Engineer: What surface of the cyanobacterial fluorescence recovery protein does this nanobody cover?

The target sequence is: MQVGETQWSAPERKIANNALEIACQRETDALIREVRKGVGELNAIEDLWRLHDFLSARRHYIDGKYDDSEAGIVFVLAGLVKEGWLSMDELDGLDEAKLAKITALNRFF

The starting nanobody is: QVQLVESGGGVVQTGDSLMLSCTVSGHIFSIRGMGWFRQTPRKQREFVAAINWSGDRTIYGNSVKGRFTVSRDNAKNMVYLRMNSLKPEDTAVYFCAVLGLLLGSNVSPDEVDYWGQGTQVTVSS

Predicted starting complex, target first:
């Protein structure tokens, strides 16, 4: 058990869960817009197969980034900030150690 | 809007098994924990079971541990509660619940984002 570093209080879990939902909605909305544009630009059957391949890869990427363990959530949040789906101010209320770790992970990743 | 529809409730005898299911629909992403709560008249909703998004972590209330099993099928947006060795004390309205991605070791009603309408389970002695 990692003491202190990865423990999440009930208020902190609420902040994290809200941020995770908002980030996922933003990424999903962007994907839907990208697909709508791609569908409008289909000209040949190979464009359709490229869209299929794109969706398959993107689904695995999105599903694969969400680690729902207490130890893994900090890395998930850091990745979402790095990708632009969250800002650090949307994590206000997490303790300083967690915010510092997320900031440090953004520079490393 | 999010909708949760429970099914599978009914009247059974002590010792019977019953399976509840819940279909989740609406504009909700499937990266959520899911849970089951139950309520008897004039009491607060009691936590029964929860399952994380990936399905590899389950949490049970002490009164149902070892008898109930929660599971989910993310492709169908469904969550299930298998209830074995039912007792009269299990008589309640059972509610499906949408939770956050990050589950604590205890799950309270305050952590529920969306509730189902409930399905009645009655266990006769």
């Amino acid at each position: 058990m990692q003491v202190g570093e990865t423990q999440w209080s009930a208020p902190e879990r609420k902040i994290a869960n809200n941020a995770l939902e908002i980030a996922c909605q933003r990424e999903t909305d962007a994907l839907i817009r990208e697909v709508r544009k791609g569908v409008g630009e289909l000209n040949a059957i190979e464009d359709l197969w490229r869209l299929h391949d794109f969706l398959s890869a993107r689904r695995h990427y999105i599903d694969g980034k969400y680690d729902d363990s207490e130890a893994g959530i900090v890395f998930v949040l850091a990745g979402l900030v790095k990708e632009g789906w969250l800002s650090m101010d949307e994590l206000d209320g997490l303790d300083e150690a967690k915010l510092a770790k997320i900031t440090a992970l953004n520079r490393f990743f | 809007q999010v909708q949760l529809v429970e099914s599978g409730g009914g009247v059974v005898q002590t010792g019977d098994s019953l399976m509840l299911s819940c279909t989740v629909s609406g504009h909700i992403f499937s990266i959520r924990g899911m849970g089951w709560f139950r309520q008897t008249p004039r009491k607060q909703r009691e936590f029964v079971a929860a399952i994380n998004w990936s399905g590899d972590r389950t949490i049970y209330g002490n009164s149902v541990k070892g008898r109930f099993t929660v599971s989910r099928d993310n492709a169908k947006n469904m969550v299930y509660l298998r209830m074995n060795s039912l007792k009269p004390e299990d008589t309640a309205v059972y509610f499906c619940a949408v939770l956050g991605l990050l589950l604590g070791s205890n799950v309270s009603p305050d952590e529920v984002d969306y509730w189902g309408q409930g399905t009645q389970v009655t266990v006769s002695s």

Analyst: It covers a helical face running from target Arg13 to Cys24, along with Trp8 and an acidic stretch around Tyr66 and Asp68. Numbering is sequential along each chain, with no antibody scheme. Every structure and binding effect here is a computer prediction, not a measurement. Each variant is compared with the parent sequence, the best design so far.

Engineer: Binder Leu101, in CDR3, rests against target Leu20, Tyr66 and Asp68 and makes a backbone hydrogen bond to Asn17. Would Leu101 to Ile hurt the predicted grip?

Analyst: Yes, it is predicted to weaken binding greatly, and no reliable bound arrangement emerges. Isoleucine is just as greasy but branches nearer the backbone, so shape probably matters here.

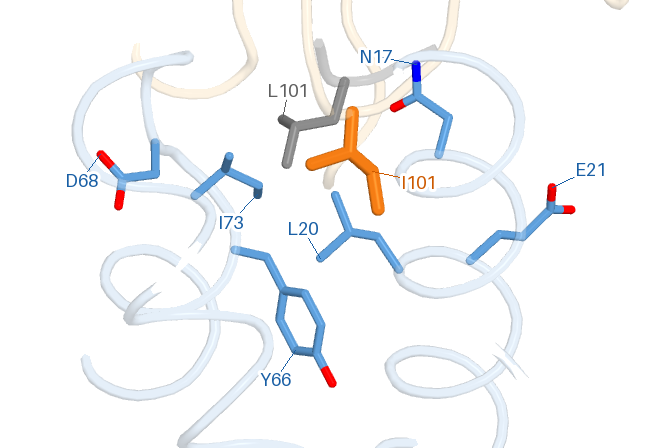
Binder Leu101 to Ile, with the old side chain gray, the new one orange, and target residues including Leu20, Tyr66 and Asp68 blue. The close-ups each come from a single predicted structure, whose polar contacts are dashed; the text goes by what most predictions agree on, which may be fewer bonds.

Engineer: Binder Leu102 contacts target Trp8, Arg13, Glu70 and Ile73, with a backbone hydrogen bond to Asn17, while binder Gly104 grazes Arg13. Could Leu102 to Ser plus Gly104 to Ser cost some modelled grip?

Analyst: Yes, the predicted grip loosens sharply, and the binder's placement becomes uncertain. A small polar serine probably cannot replace leucine's packing, though either swap could be responsible.

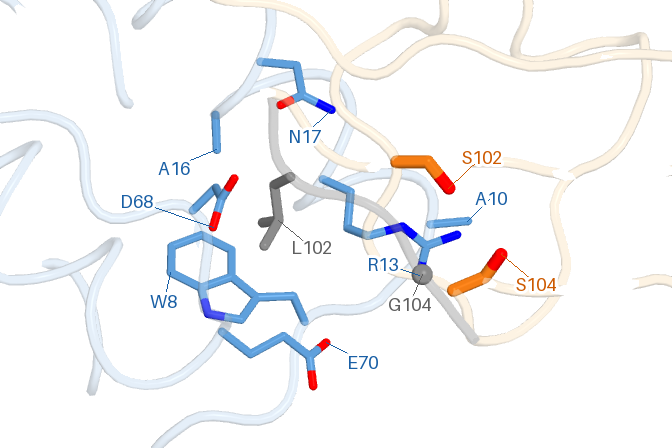
Binder Leu102 to Ser and Gly104 to Ser, overlaid on the parent's pose near target Trp8, Arg13 and Glu70.

Engineer: Binder Phe29, in CDR1, has no consistent contact, and Ser54, in CDR2, makes backbone and side-chain hydrogen bonds to target Asp68. If the binder carried Phe29 to Ile and Ser54 to Gln, would predicted binding get stronger?

Analyst: Yes, it is expected to get stronger, and both swaps enter the parent sequence. Ile29 settles against target Cys24 and Gln25, while Gln54 gives up the Asp68 bonds and only brushes target Tyr66. Binder Trp53 loses its backbone bond to Asp68, and binder Asp56 no longer sits near that like charge. New packing or eased repulsion could explain the gain, but this pair cannot separate them.

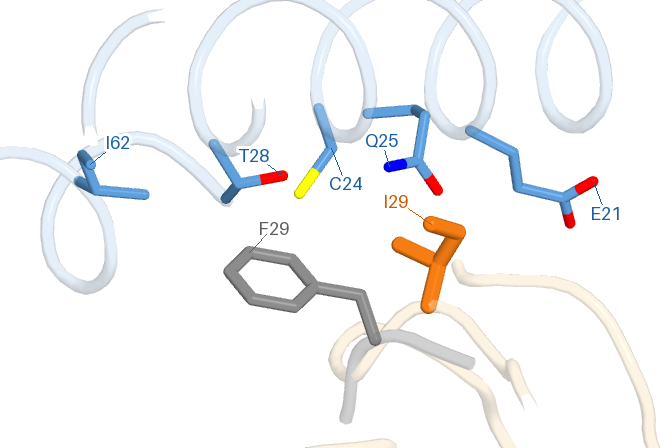
Binder Phe29 to Ile beside target Glu21, Cys24 and Gln25.

Engineer: Binder Gly100, in CDR3, lightly touches target Asn17 and Glu21. Is computed binding enhanced by Gly100 to Tyr?

Analyst: No, it is greatly diminished in the prediction, with no dependable complex. There may be no room for a ring so close to the target helix.

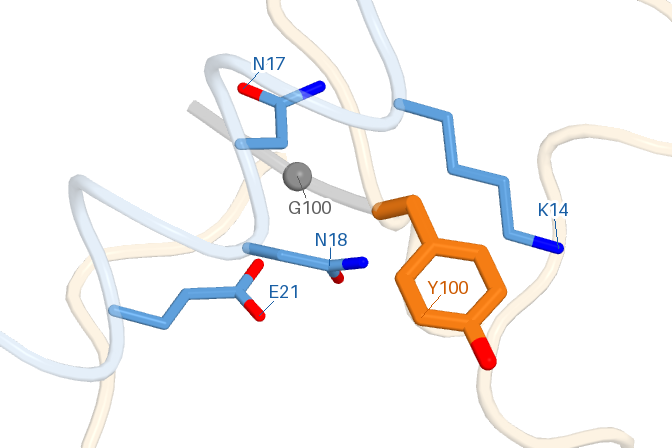
Binder Gly100 to Tyr, overlaid on the parent's pose near target Asn17 and Glu21.

Engineer: In this parent, binder Ile31 meets target Leu20, Cys24 and Tyr66, and binder Leu102 meets target Trp8, Arg13 and Glu70. Would Ile31 to Val with Leu102 to Met hurt the modelled grip?

Analyst: Yes, binding is predicted to weaken. The shorter Val31 keeps Cys24 and Tyr66 but loses Leu20. Met102 keeps leucine's contacts and adds packing against target Asn17 and Ile73. The lost hydrophobic contact may outweigh those additions, although neither swap is tested alone.

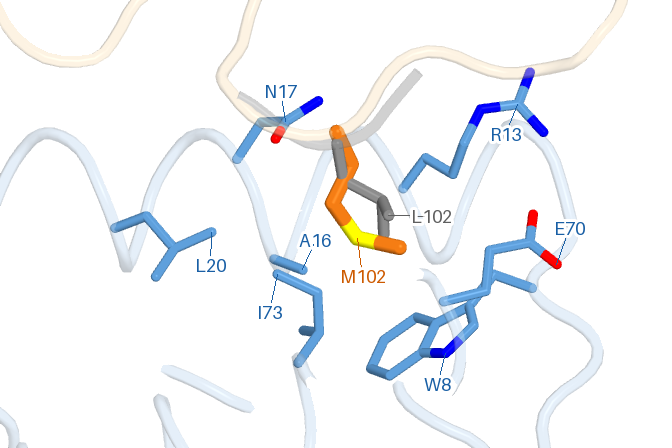
Binder Leu102 to Met among target Trp8, Arg13, Asn17, Glu70 and Ile73.

Engineer: Binder Gly100 skims target Asn17 and Glu21, and binder Leu103 skims target Arg13. Could Gly100 to Val with Leu103 to Phe cost some predicted grip?

Analyst: Yes, the computed grip loosens severely, and the binder has no convincing placement. That fits a need for glycine at position 100, but the phenylalanine may contribute too.

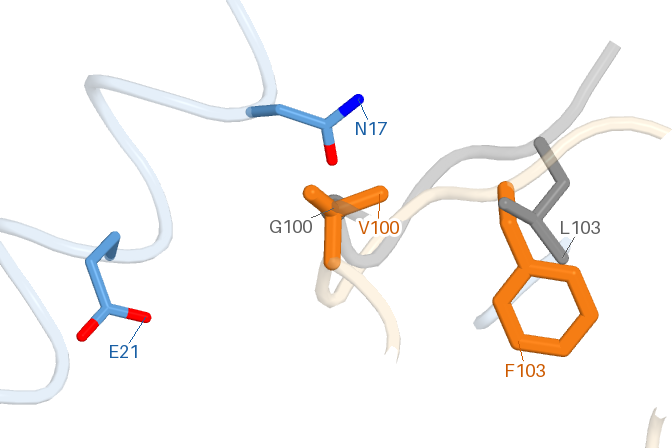
Binder Gly100 to Val and Leu103 to Phe with target Asn17 and Glu21.

Engineer: Binder Arg57, in CDR2, only just reaches target Asp68. With Arg57 to His, would modelled binding get stronger?

Analyst: No, it is predicted to weaken instead. His57 has no lasting contact with the target. A long, positive arginine plausibly attracts the aspartate even from the rim, which a shorter, mostly neutral histidine would do poorly.

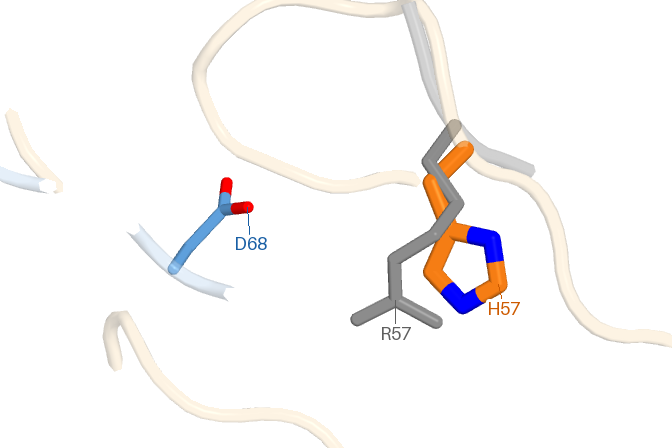
Binder Arg57 to His with target Asp68.

Engineer: Binder Gly104 has only its glancing contact with target Arg13. Is predicted binding enhanced by Gly104 to Glu?

Analyst: No, computed binding is much diminished, and no trustworthy pose results. An acid near arginine looks attractive, but the loop may depend on glycine's small size or backbone freedom.

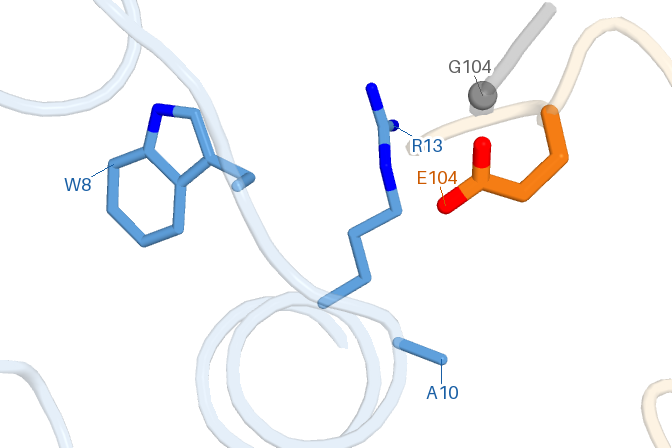
Binder Gly104 to Glu near target Trp8, Ala10 and Arg13.

Engineer: Binder Leu101 still lies against target Leu20, Tyr66 and Asp68. Would Leu101 to Tyr hurt the expected grip?

Analyst: Yes, predicted binding falls steeply. The complex is too uncertain to read contacts from, but a larger, flat side chain may be a poor match for a site that accommodates leucine.

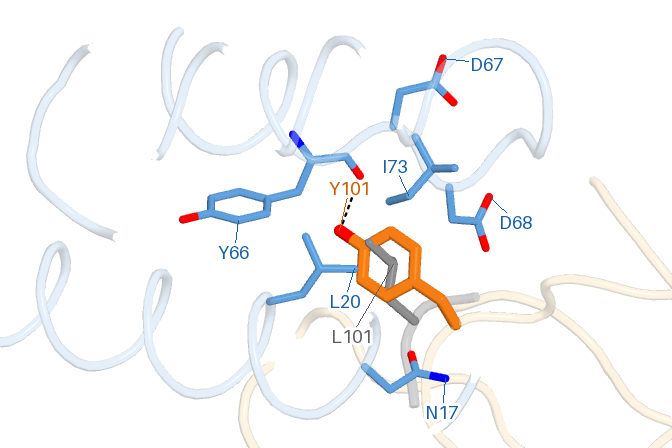
Binder Leu101 to Tyr among target Leu20, Tyr66, Asp68 and Ile73.

Engineer: Binder Arg32, in CDR1, leans on target Glu21 and forms a salt bridge with it. Could Arg32 to His cost some computed grip?

Analyst: No, the predicted grip tightens, and His32 joins the parent sequence. It makes no regular contact with the target, so the contacts don't explain the gain. In general, an exposed salt bridge can be worth little, because both charges must shed water to pair.

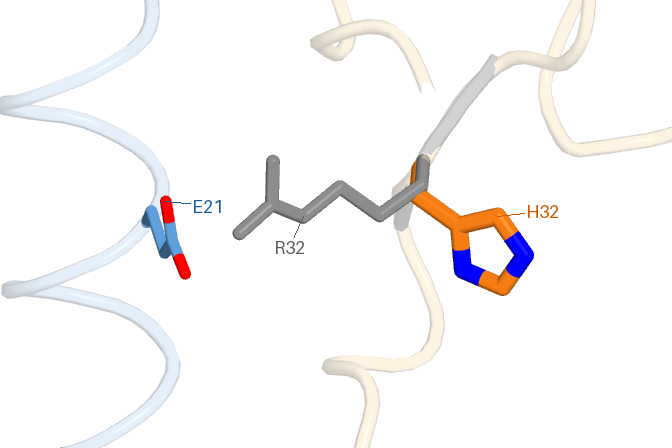
Binder Arg32 to His with target Glu21.

Engineer: Binder Ile29 now touches target Glu21, Cys24 and Gln25, and binder Leu102 sits among target Trp8, Arg13, Glu70 and Ile73. If the binder carried Ile29 to Leu and Leu102 to Arg, would predicted binding get stronger?

Analyst: No, it is expected to be far weaker, with no credible docking. Putting a positive charge into leucine's site beside target Arg13 is a plausible cause, though the swap at position 29 cannot be excluded.

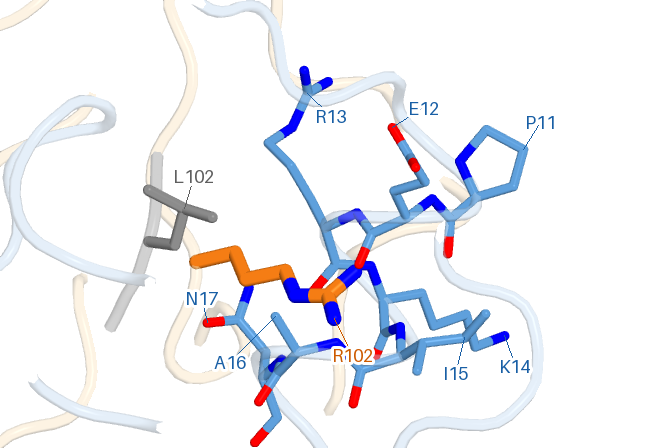
Binder Leu102 to Arg, overlaid on the parent's pose near target Arg13, Ala16 and Asn17.

Engineer: In CDR3, binder Ser105 has no stable target contact, while binder Glu111 forms a salt bridge with target Arg13. Is modelled binding enhanced by Ser105 to Leu with Glu111 to Met?

Analyst: No, it is predicted to be heavily diminished, and the binding position is unresolved. Methionine cannot keep the charge pair, and leucine might disturb the loop. Their shares of the loss are unknown.

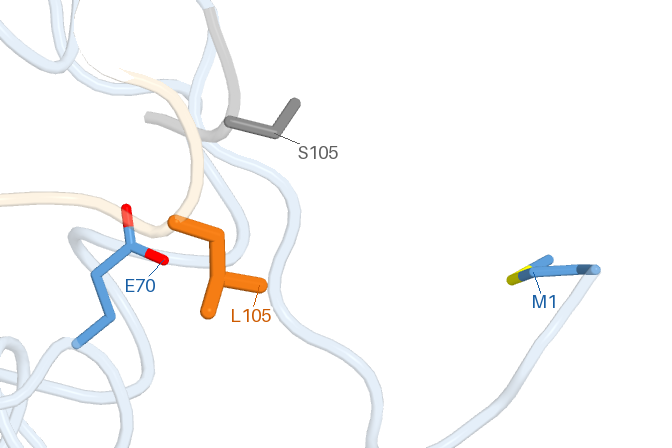
Binder Ser105 to Leu with target Met1 and Glu70.

Engineer: Binder Gly100 now just brushes target Asn17. Would Gly100 to Asp hurt the predicted grip?

Analyst: Yes, computed binding weakens drastically, leaving no well-defined complex. Repulsion from target Glu21 is possible, but tyrosine and the valine-containing variant also fare badly, so crowding or backbone strain is the likelier common cause.

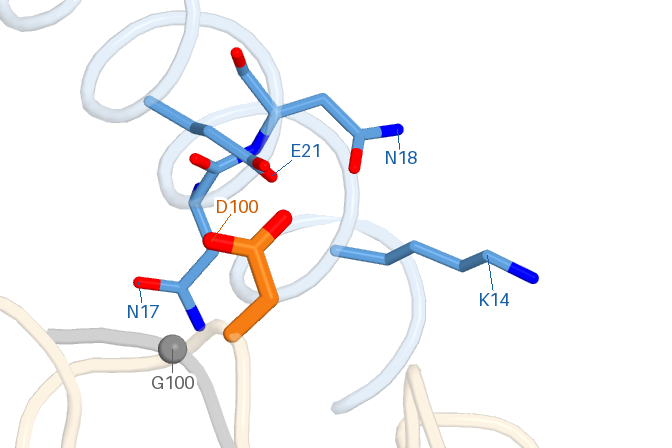
Binder Gly100 to Asp, overlaid on the parent's pose near target Lys14, Asn17 and Glu21.

Engineer: Binder Gly104 remains at the edge of target Arg13. Could Gly104 to Leu cost some modelled grip?

Analyst: Yes, the predicted grip loosens greatly, again without a reliable placement. A greasy side chain and an acidic one both bring large losses, suggesting that the loop needs glycine itself.

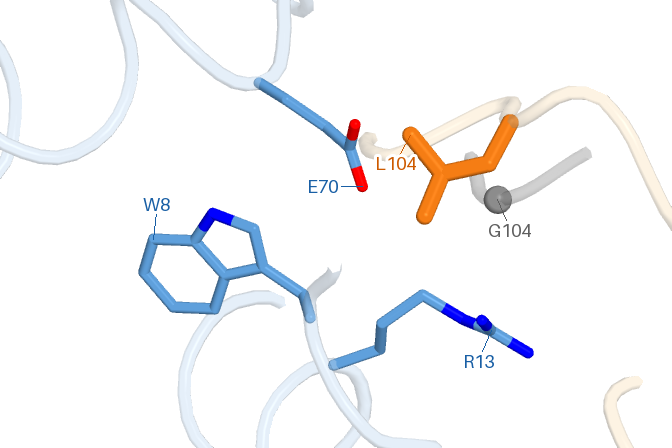
Binder Gly104 to Leu near target Trp8, Arg13 and Glu70.

Engineer: Binder Asn106 has a backbone hydrogen bond to target Arg13, and binder Asp113 lies near the like charge of target Glu21. With Asn106 to Thr and Asp113 to Glu, would computed binding get stronger?

Analyst: No, it is predicted to stay about the same, so the parent sequence is kept. Thr106 only grazes Arg13, and Glu113 leaves the two negative charges close together. Binder Ile31 also loses target Cys24, and binder Trp53 loses target Asp63. The contacts don't show why these losses are tolerated.

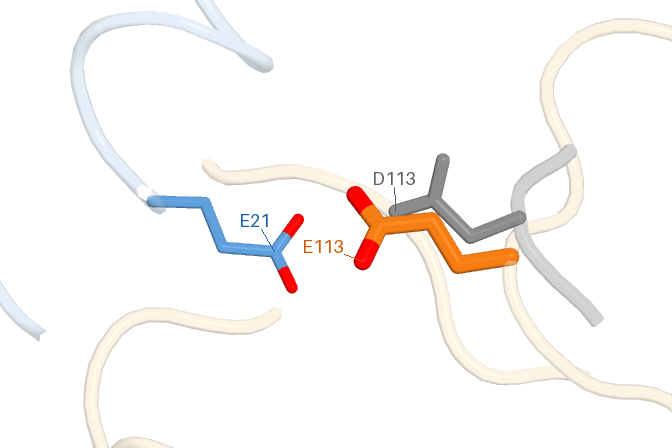
Binder Asp113 to Glu with target Glu21.

Engineer: Binder Ile29 nestles against target Glu21, Cys24 and Gln25. Is predicted binding enhanced by Ile29 to Phe, which restores the starting residue?

Analyst: No, modelled binding is diminished, and Phe29 holds none of those contacts steadily. This isolates position 29 and supports isoleucine as a contributor to the earlier paired gain, probably because it fits against the helix better than the ring. Whether binder Gln54 helps remains open.

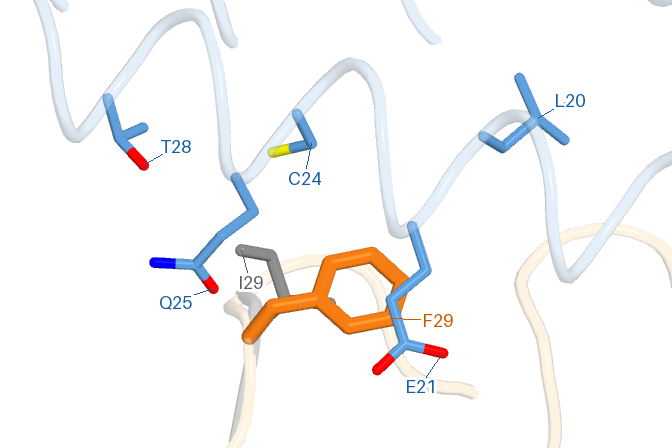
Binder Ile29 to Phe beside target Glu21, Cys24 and Gln25.

Engineer: With His32 in the parent sequence, binder Leu101 still contacts target Leu20, Tyr66 and Asp68. Would Leu101 to Tyr hurt the computed grip in this setting?

Analyst: Yes, it is predicted to weaken binding greatly, though this time the contacts are readable. Tyr101 keeps the backbone bond to target Asn17, presses against Leu20, Tyr66 and Ile73, and hydrogen-bonds to the backbone of Asp68. Meanwhile binder Leu102 loses target Ile73, binder Trp53 loses target Asp68, and binder Ile29 loses target Gln25. The ring seems to gain its contacts at the expense of the wider interface.

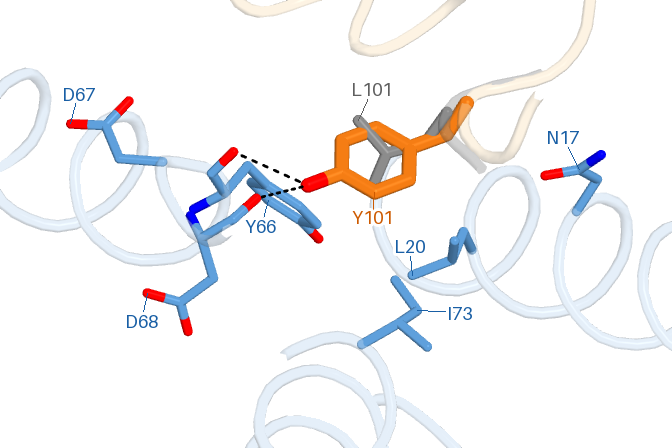
Binder Leu101 to Tyr with target Asn17, Leu20, Tyr66, Asp68 and Ile73.

Engineer: Which design comes out best overall?

Analyst: The one carrying Phe29 to Ile, Arg32 to His and Ser54 to Gln. It is predicted to bind far better than the start, and its interface is modelled with confidence.

Its sequence is: QVQLVESGGGVVQTGDSLMLSCTVSGHIISIHGMGWFRQTPRKQREFVAAINWQGDRTIYGNSVKGRFTVSRDNAKNMVYLRMNSLKPEDTAVYFCAVLGLLLGSNVSPDEVDYWGQGTQVTVSS

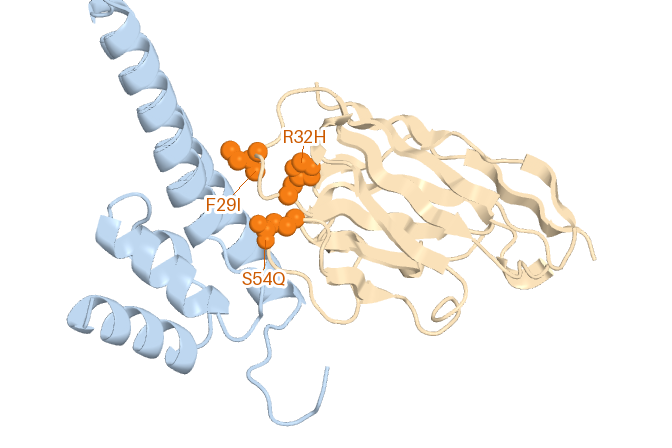
The whole final complex, with the target pale blue, the binder pale orange, and side chains that differ from the start as orange spheres.

Engineer: What does this target want from a binder?

Analyst: The predictions favor aliphatic side chains of the right shape. In CDR3, that means Leu101 against target Leu20 and Tyr66, and Leu102 against target Trp8 and Ile73, both with backbone bonds to target Asn17. In CDR1, Ile29 and Ile31 cover the helix around target Cys24, while Trp53 in CDR2 lays an aromatic ring against target Asp63, Tyr66 and Asp68.

Around that core, the favored design pairs target Asp68 with binder Asn52 through a hydrogen bond and with binder Arg57, which forms a salt bridge in the final model. Target Arg13 takes a salt bridge from binder Glu111. Binder position 32 needs no charge pair with target Glu21, and does better as histidine.

The predictions also favor keeping glycine at binder positions 100 and 104, however little they touch. They argue against isoleucine or tyrosine at 101, phenylalanine at 29 and histidine at 57. Less certainly, since the evidence comes from paired swaps, they argue against shortening Ile31 or replacing Leu102 or Glu111.